Biochemist: The target is the insertion element iso-IS1N protein InsA from Shigella dysenteriae: MASVNIHCPRCQSAQVYRHGQNPKGHDRFRCRDCHRVFQLTYTYEARKPGIKELITEMAFNGAGVRDTARTLKIGINTVIRTLKNSRQSE

The starting antibody Fv, numbered sequentially along each chain, is: VH: EVQLVQSGAEVKKPGASVKVSCKASGYTFTGYIIHWVRQAPGQGLEWIGGINPGSGRRFYRRKFQGRVTMTADTSTSTVYMELSSLRSEDTAVYYCAREDEEIHSFDYWGQGTLVTVSS VL: DVQVTQSPSSLSASVGDRVTITCRSSESIDDEDDYELRSWYLHKPGKAPQLLIYEASNRASGVPDRFSGSGSGTDFTLTISSLQPEDFATYYCQQDYSGTETFGQGTKVEIK

In silico complex, binder last:
């Protein structure tokens, strides 16, 4: 099973641990060094620079929404919203 | 009961440094993050960064990276913020604030320290 | 960097009025991310800011129930259901996005 490198988004510490769940049942993590509580699922990956450009590029190359979300490790709703916003902005 | 008491006003010249203190009382000092927030004249609140006094871990807003240093002295329950290479736009009231680990918001604030940078 | 814009910048109101202040984040927040690091503060001249709302909708200790917060995605609001004399102040929203704390520019609520 592949391991996941988890770092605090606030202080970049690797000293993080599982800390309960959000109301939808997704795991939360807490940083031991700065106490930030965060989620590591698709929302964390969606915050990375350049993700919106990658979503658009994959769609241009014929990738489906589900495949794009899986490949980029982001939520399917993030993909859908990004593509809608790109078309509306022309 | 919970109090954050800051050092007094400072007047500095451009290029100098300033070190503001924030003494905590009424709670377990090492159990809470201390943040620094400033307000320039006529402006809103601007977050600078924070420190965990228990671990010594520090994190700064990117704008201040390289100019700010935060330290903590657990023996006096005091946090310090030092801002270097001062410019006139650094003139502001500087607040320390406590972040509670359960609510993740700044529940108690210091009284503020006016730092004036003028030639 | 993520920006947070409050509206309105100022307003005039009377005691008893309902007041609504809105903050909008410059970045969309995925609906699958329920972790909301959003707060509201009250600030009066010569005093330190005071926490009103944490995690978007929870009142801080001692805050009257006329204060309520709501919102998701890019928009979140503070509502004061019946304005009182002590509520005339400047209100700030706060959001944490990717480890950066950002305040709105403030909304000054003045007596009419």
């Amino acid at each position: 099973m592949a391991s996941v490198n988890i770092h605090c988004p606030r202080c970049q510490s690797a000293q993080v641990y599982r800390h309960g769940q959000n109301p939808k049942g997704h795991d939360r993590f807490r940083c031991r060094d700065c106490h930030r509580v965060f989620q590591l699922t698709y929302t964390y990956e969606a915050r990375k620079p350049g993700i919106k450009e990658l979503i658009t590029e994959m769609a241009f190359n014929g990738a489906g929404v589900r495949d794009t979300a899986r490949t980029l490790k982001i939520g399917i709703n993030t993909v859908i919203r990004t593509l809608k916003n790109s078309r509306q902005s022309e | 009961e919970v109090q954050l008491v800051q050092s007094g006003a400072e007047v500095k010249k451009p290029g100098a440094s300033v070190k503001v203190s924030c003494k905590a009382s009424g709670y377990t000092f090492t159990g809470y993050i201390i943040h620094w927030v400033r307000q320039a004249p006529g402006q809103g609140l601007e977050w600078i960064g924070g420190i965990n006094p228990g671990s010594g871990r520090r994190f700064y807003r990117r704008k201040f990276q390289g100019r700010v240093t935060m330290t903590a002295d657990t023996s006096t329950s005091t946090v310090y913020m030092e801002l270097s290479s001062l410019r006139s736009e650094d003139t502001a009231v500087y607040y320390c604030a406590r972040e509670d680990e359960e609510i993740h918001s700044f529940d108690y604030w210091g009284q503020g320290t006016l730092v004036t940078v003028s030639s | 960097d993520v920006q947070v814009t409050q509206s309105p910048s100022s307003l005039s109101a009377s005691v008893g009025d309902r007041v609504t202040i809105t903050c909008r984040s410059s970045e969309s927040i995925d609906d699958e991310d329920d972790y909301e690091l959003r707060s509201w503060y009250l600030h009066k001249p010569g005093k330190a800011p005071q926490l009103l709302i944490y995690e978007a909708s929870n009142r801080a200790s001692g805050v009257p129930d006329r204060f309520s917060g709501s919102g998701s995605g890019t928009d979140f609001t503070l509502t004061i259901s019946s304005l009182q004399p002590e509520d005339f102040a400047t209100y700030y929203c706060q959001q944490d996005y990717s480890g950066t704390e950002t305040f709105g520019q403030g909304t000054k609520v003045e007596i009419k």

Structural biologist: All the complexes and binding outcomes here are computed predictions, not measurements.

Biochemist: Heavy-chain tyrosine in place of Glu101 and glutamine in place of His104: good idea or bad idea for binding?

Structural biologist: The original residues have no assignable contacts, since the starting antibody isn't reliably placed. Good idea: predicted affinity rises sharply, making this mutant the parent sequence. Tyr101 rests against target Arg30 and His35, its backbone hydrogen-bonding to Arg30. Gln104 meets target Arg36 and Val37 and hydrogen-bonds to the latter's backbone, probably anchoring the loop to that strand.

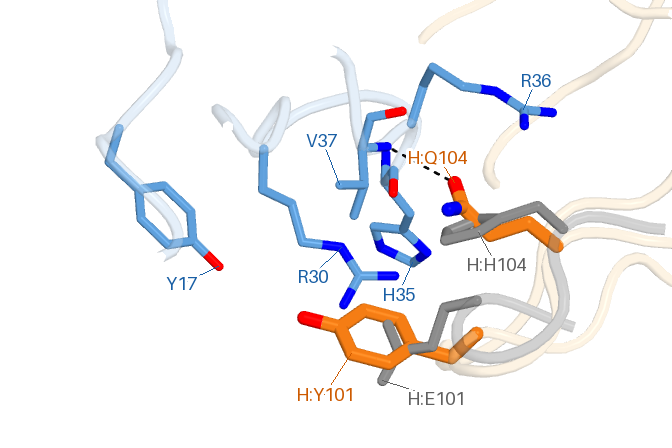
Heavy-chain Tyr101 and Gln104 (orange) replace glutamate and histidine (gray) near target Arg30, His35, Arg36 and Val37 (blue). Throughout, dashed lines are the polar contacts of just the one model drawn; a bond that most other predictions lack is treated as absent in the text.

Biochemist: Would heavy-chain threonine in place of Ile33 and tyrosine in place of Asn52 strengthen the modelled grip?

Structural biologist: Ile33 touches target Cys34 and His35; Asn52 hydrogen-bonds to target Asp33's backbone. No, the predicted grip weakens. The antibody shifts, with Thr33 bonding to target Cys34's backbone and Tyr52 covering Cys34 and His35. Heavy-chain Tyr101 loses its backbone bond, so the rearrangement may cost more than it gains.

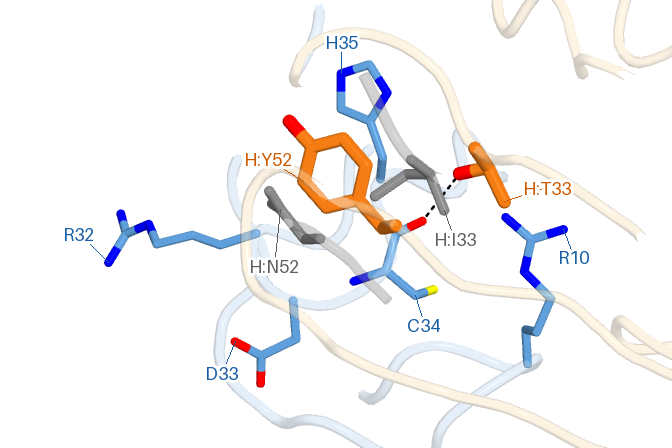
Heavy-chain mutations Thr33 and Tyr52, with target Asp33, Cys34 and His35.

Biochemist: Is the mutant with heavy-chain glutamine in place of Glu99 and tryptophan in place of Gln104 predicted to bind more strongly?

Structural biologist: Glu99 forms salt bridges with target Arg10 and Arg36, while Gln104 holds target Val37. No, it appears far weaker in the prediction, with no dependable binding position. Lost charge pairing or added bulk could be responsible.

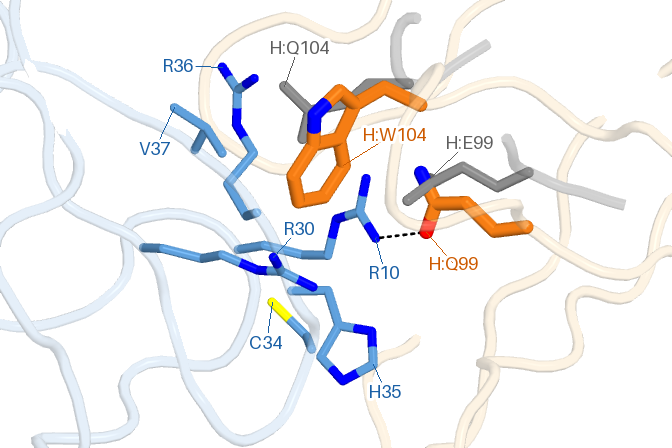
Heavy-chain mutations Gln99 and Trp104, with target Arg10, Arg36 and Val37.

Biochemist: Is the target predicted to be bound less tightly with leucine in place of both heavy-chain Ile33 and light-chain Gly99?

Structural biologist: Ile33 sits against target Cys34 and His35; Gly99 grazes target Pro9 and Arg10. Yes, far less tightly in the prediction, and no convincing complex forms. There may be little room at the glycine, though either mutation could matter.

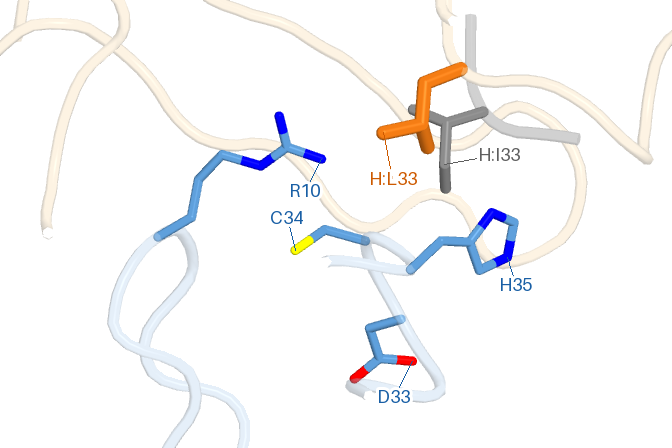
Heavy-chain leucine in place of Ile33, with target Cys34 and His35.

Biochemist: Tryptophan in place of heavy-chain Glu99 and tyrosine in place of light-chain Asp30: good idea or bad?

Structural biologist: Glu99 pairs with the target arginines, whereas Asp30 only skims target Asn77 and Thr78. Bad idea; predicted binding drops steeply and placement becomes uncertain. Removing Glu99's charge is again a plausible cause.

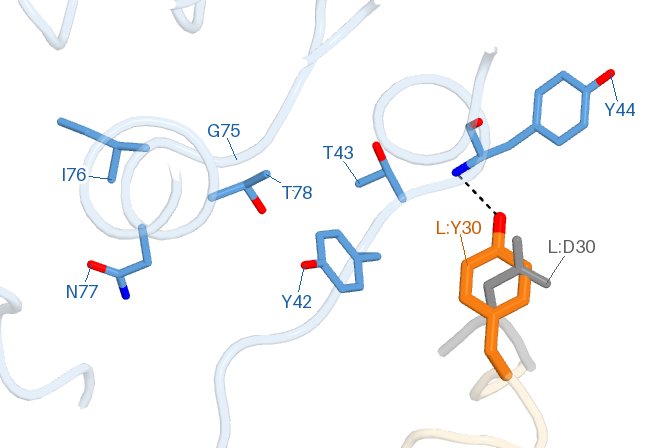
Light-chain tyrosine in place of Asp30, with target Tyr42, Asn77 and Thr78.

Biochemist: Would glutamine in place of heavy-chain Phe59 and valine in place of light-chain Asp30 strengthen the predicted grip?

Structural biologist: Phe59, in CDR-H2, lies against target Arg10, Cys11 and Cys34; Asp30 is peripheral. No, the modelled grip is far weaker, without a trustworthy arrangement. Flexible, polar glutamine probably can't reproduce the ring's packing.

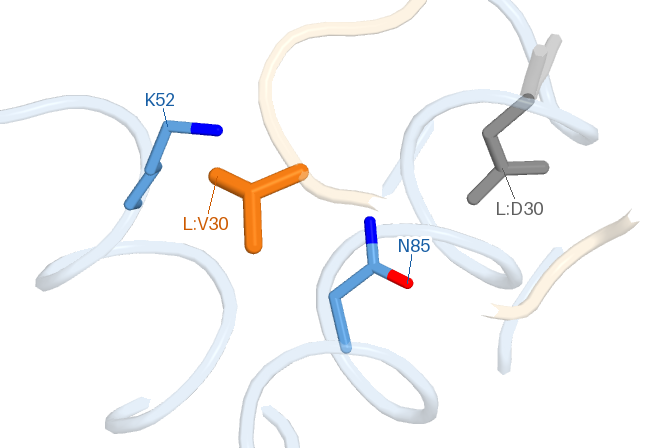
Light-chain valine in place of Asp30, with target Lys52 and Asn85 and the parent overlaid on the new pose.

Biochemist: Take valine in place of heavy-chain Ile33, plus light-chain glycine in place of Asp34 and aspartate in place of Ser98. Is stronger binding predicted?

Structural biologist: Ile33 contacts target Cys34 and His35, Asp34 bonds with target Asn22 and Arg28, and Ser98 brushes target Pro9. No, it appears comparable. Val33 keeps the Cys34 contact, Gly34 loses those bonds, and Asp98 touches little. Gains elsewhere, including another hydrogen bond from heavy-chain Tyr101 to target Arg30, may compensate.

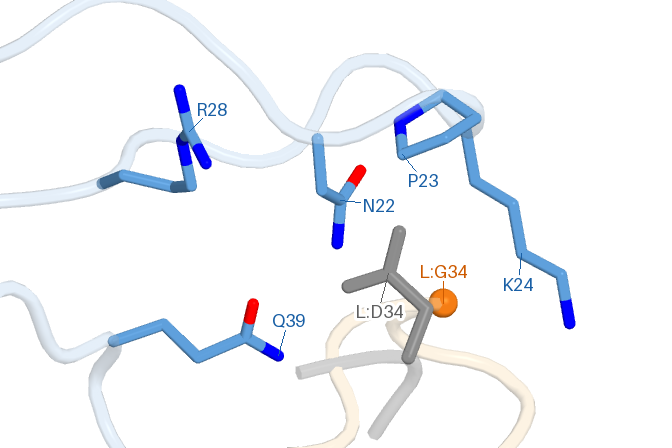
Light-chain glycine in place of Asp34, with target Asn22 and Arg28.

Biochemist: Is binding expected to loosen with light-chain leucine in place of Asp30, isoleucine in place of Ser98 and glutamine in place of Glu101?

Structural biologist: The first two make only glancing contacts, but this Glu101 salt-bridges target Arg10 and Arg36. Yes, predicted binding loosens. Leu30 contacts little and Ile98 reaches target Thr41 and Tyr44. Gln101 loses the bridges, and heavy-chain Glu99 lets go of Arg36, which likely outweighs the new packing.

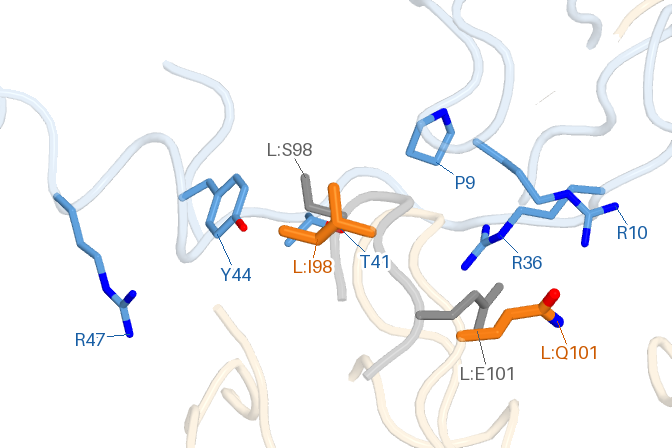
Light-chain mutations Ile98 and Gln101, with target Arg10, Arg36, Thr41 and Tyr44.

Biochemist: Glutamate back in place of heavy-chain Tyr101, with glycine in place of light-chain Asp34: good idea or bad?

Structural biologist: Tyr101 leans on target Arg30 and His35; Asp34 engages target Asn22 and Arg28. Neither, really. Predicted binding holds steady. Gly34 gives up its bonds, while Glu101 salt-bridges Arg30 and still touches His35. Tyrosine seems replaceable, hinting that heavy-chain Gln104 matters more in the first mutant.

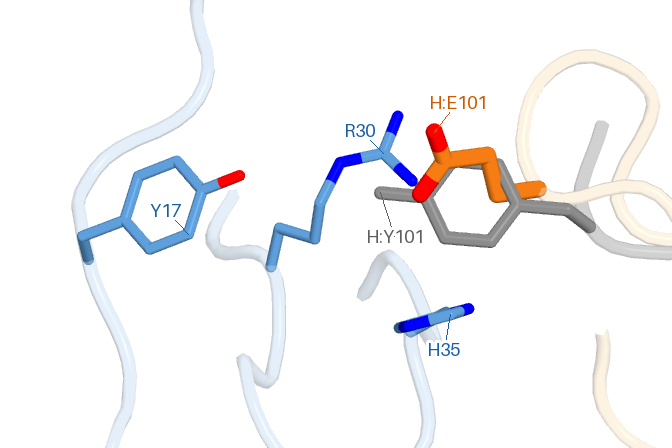
Heavy-chain glutamate in place of Tyr101, with target Tyr17, Arg30 and His35.

Biochemist: Would asparagine in place of heavy-chain Ser55 and aspartate in place of light-chain Glu32 strengthen the modelled grip?

Structural biologist: Ser55 hydrogen-bonds to target Asp33's backbone; Glu32 hovers near target Asn22, Lys24 and His26. Yes, predicted binding strengthens slightly, and this becomes the parent sequence. Asn55 keeps that bond and adds one to Asp33's side chain, while Asp32 settles against His26. Either could help.

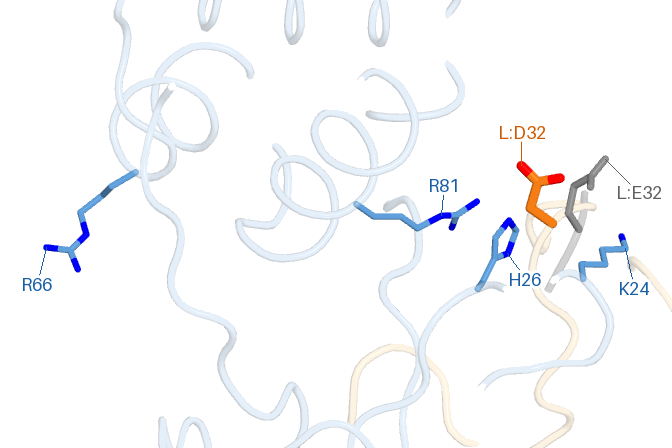
Light-chain aspartate in place of Glu32, with target Lys24 and His26.

Biochemist: Is stronger binding predicted with heavy-chain valine in place of Ile33 and aspartate in place of Glu102, plus aspartate in place of light-chain Ser98?

Structural biologist: Ile33 meets target Cys34 and His35; Glu102 and Ser98 scarcely reach target Arg30 and Pro9, respectively. Yes, it appears slightly stronger as modelled, so all three join the parent sequence. Val33 and Asp102 keep similar contacts, and Asp98 salt-bridges Arg47 on a target helix. That bridge may help: the earlier Asp98 mutant lacks it and shows no gain.

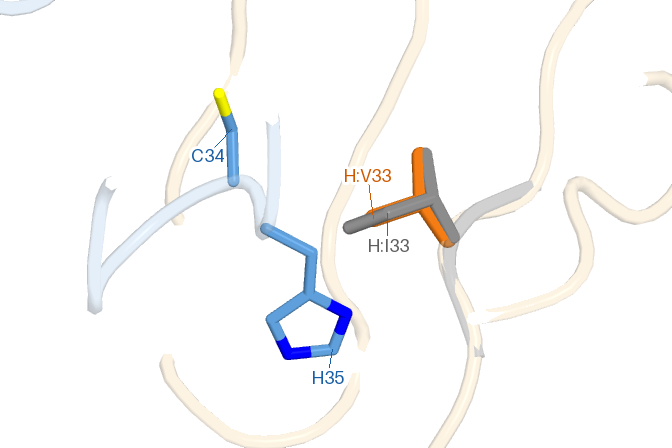
Heavy-chain valine in place of Ile33, with target Cys34 and His35 and the parent overlaid on the new pose.

Biochemist: Is the target expected to be held less tightly with light-chain glutamate in place of Asp96 and phenylalanine in place of Tyr97?

Structural biologist: In CDR-L3, Asp96 salt-bridges target Arg36 and Tyr97 lies against target Arg47. Yes, less tightly, as modelled. Glu96 loses the bridge and Phe97 moves to target Tyr44. The charge is unchanged, so geometry probably matters too.

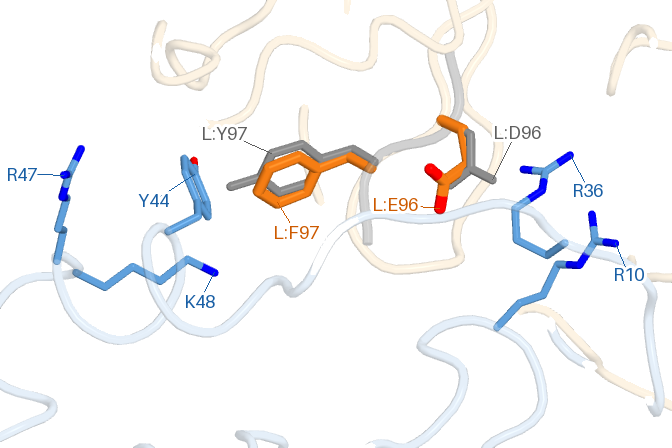
Light-chain mutations Glu96 and Phe97, with target Arg36, Tyr44 and Arg47.

Biochemist: Light-chain tyrosine in place of Asp33 and aspartate in place of Leu37: good idea or bad?

Structural biologist: That Asp33 skims target Gln39, Tyr42 and Thr43; Leu37 touches target Arg36. Neither; expected binding hardly moves. Tyr33 hydrogen-bonds to the target backbone from Gln39 to Thr41. Asp37 bridges to Arg36, but heavy-chain Glu99 stops doing so, suggesting an exchange with no net benefit.

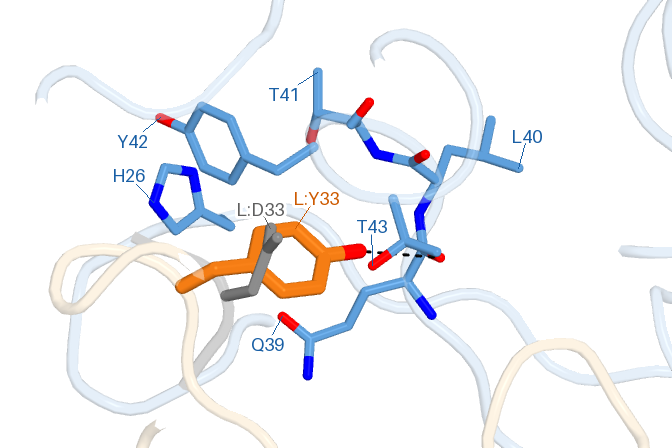
Light-chain tyrosine in place of Asp33, with target Gln39, Leu40, Thr41 and Tyr42.

Biochemist: Would glutamine in place of heavy-chain Phe59, with light-chain tyrosine in place of Asp32 and phenylalanine in place of Gly99, strengthen the computed grip?

Structural biologist: Phe59 covers target Arg10, Cys11 and Cys34, Asp32 now salt-bridges target Lys24, and Gly99 borders target Pro9 and Arg10. No, predicted binding weakens greatly, leaving no reliable complex. Lost aromatic packing and crowding at the glycine are both suspects.

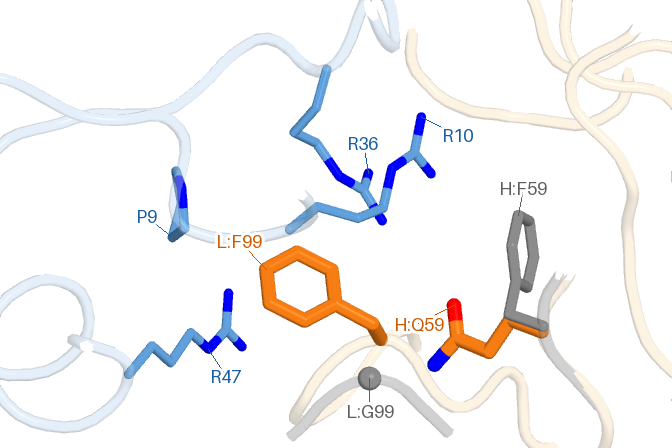
Mutations to heavy-chain Gln59 and light-chain Phe99, with target Pro9 and Arg10 and the parent overlaid on the new pose.

Biochemist: Is stronger binding predicted with lysine in place of heavy-chain Asn55, plus light-chain histidine in place of Asp30 and tryptophan in place of Asp32?

Structural biologist: Asn55 bonds to target Asp33, Asp30 grazes target Asn77 and Thr78, and Asp32 pairs with target Lys24. No, it appears comparable. Lys55 loses the hydrogen bonds, but His30 bonds to target Gln39 and Trp32 spreads across target His26, Thr41 and Lys73 through Gly75. Gains and losses may cancel.

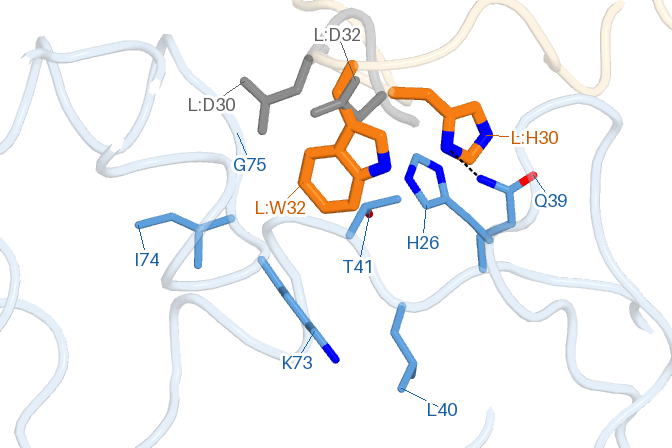
Light-chain mutations His30 and Trp32, with target His26, Gln39, Thr41 and Ile74.

Biochemist: Will modelled binding loosen with tyrosine in place of heavy-chain Val33 and tryptophan in place of light-chain Gly99?

Structural biologist: Val33 fits against target Cys34 and His35; Gly99 lies beside target Pro9 and Arg10. Yes, predicted binding is far looser, with no clear placement. Every mutant enlarging Gly99 fares badly, suggesting crowding, though none changes it alone.

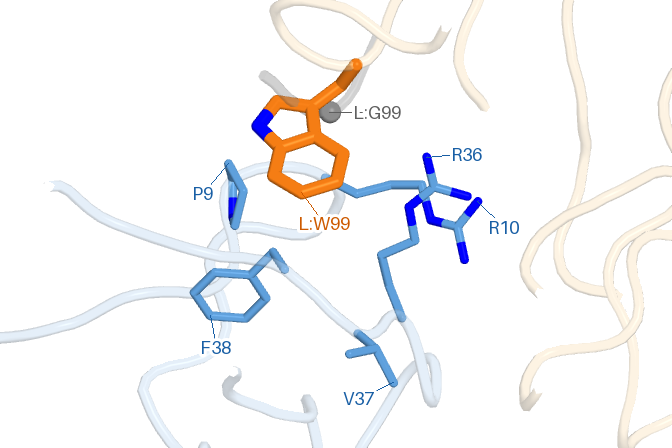
Light-chain tryptophan in place of Gly99, with target Pro9, Arg10 and Arg36.

Biochemist: Proline in place of heavy-chain Ile103 and glycine in place of light-chain Asp34: good idea or bad?

Structural biologist: Ile103 has no consistent target partner; Asp34 touches target Asn22. Bad idea; predicted binding falls sharply and no credible complex emerges. Contacts don't explain it. Since Gly34 is tolerated in other mutants, proline may distort CDR-H3 beside heavy-chain Gln104.

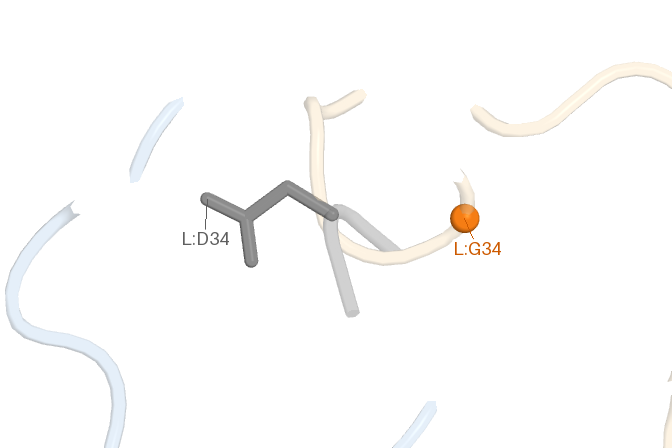
Light-chain glycine in place of Asp34, with the parent overlaid on the new pose.

Biochemist: Which sequence comes out best?

Structural biologist: The one carrying heavy-chain Val33, Asn55, Tyr101, Asp102 and Gln104 with light-chain Asp32 and Asp98: VH: EVQLVQSGAEVKKPGASVKVSCKASGYTFTGYVIHWVRQAPGQGLEWIGGINPGNGRRFYRRKFQGRVTMTADTSTSTVYMELSSLRSEDTAVYYCAREDYDIQSFDYWGQGTLVTVSS VL: DVQVTQSPSSLSASVGDRVTITCRSSESIDDDDDYELRSWYLHKPGKAPQLLIYEASNRASGVPDRFSGSGSGTDFTLTISSLQPEDFATYYCQQDYDGTETFGQGTKVEIK

It is predicted to bind far better than the start, with moderate confidence in its interface.

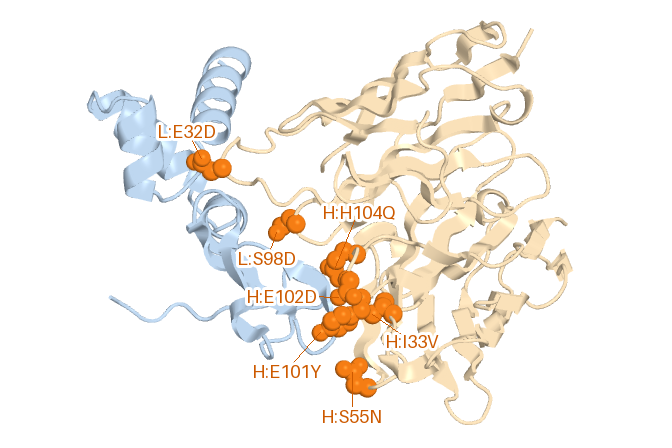
The final complex, with the target pale blue, the antibody pale orange and mutated side chains as orange spheres.

Biochemist: So what does this target want from a binder?

Structural biologist: The predictions favor acidic side chains around target Arg10 and Arg36: heavy-chain Glu99 and light-chain Glu101 reach both, and light-chain Asp96 meets Arg36. On the heavy chain, they also favor glutamine at 104 to bond with the target strand, an aromatic ring at 59 and valine or isoleucine at 33 against target Cys34, and asparagines at 52 and 55 near target Asp33. Heavy-chain 101 accepts tyrosine or glutamate, and light-chain Asp98 may add a little against target Arg47.

Extra CDR-L1 contacts bring little predicted benefit. Because the mutations come in groups, individual blame is uncertain, but the predictions argue against neutralizing the central acids, replacing heavy-chain Phe59 with a polar residue, enlarging light-chain Gly99 or putting proline at heavy-chain 103.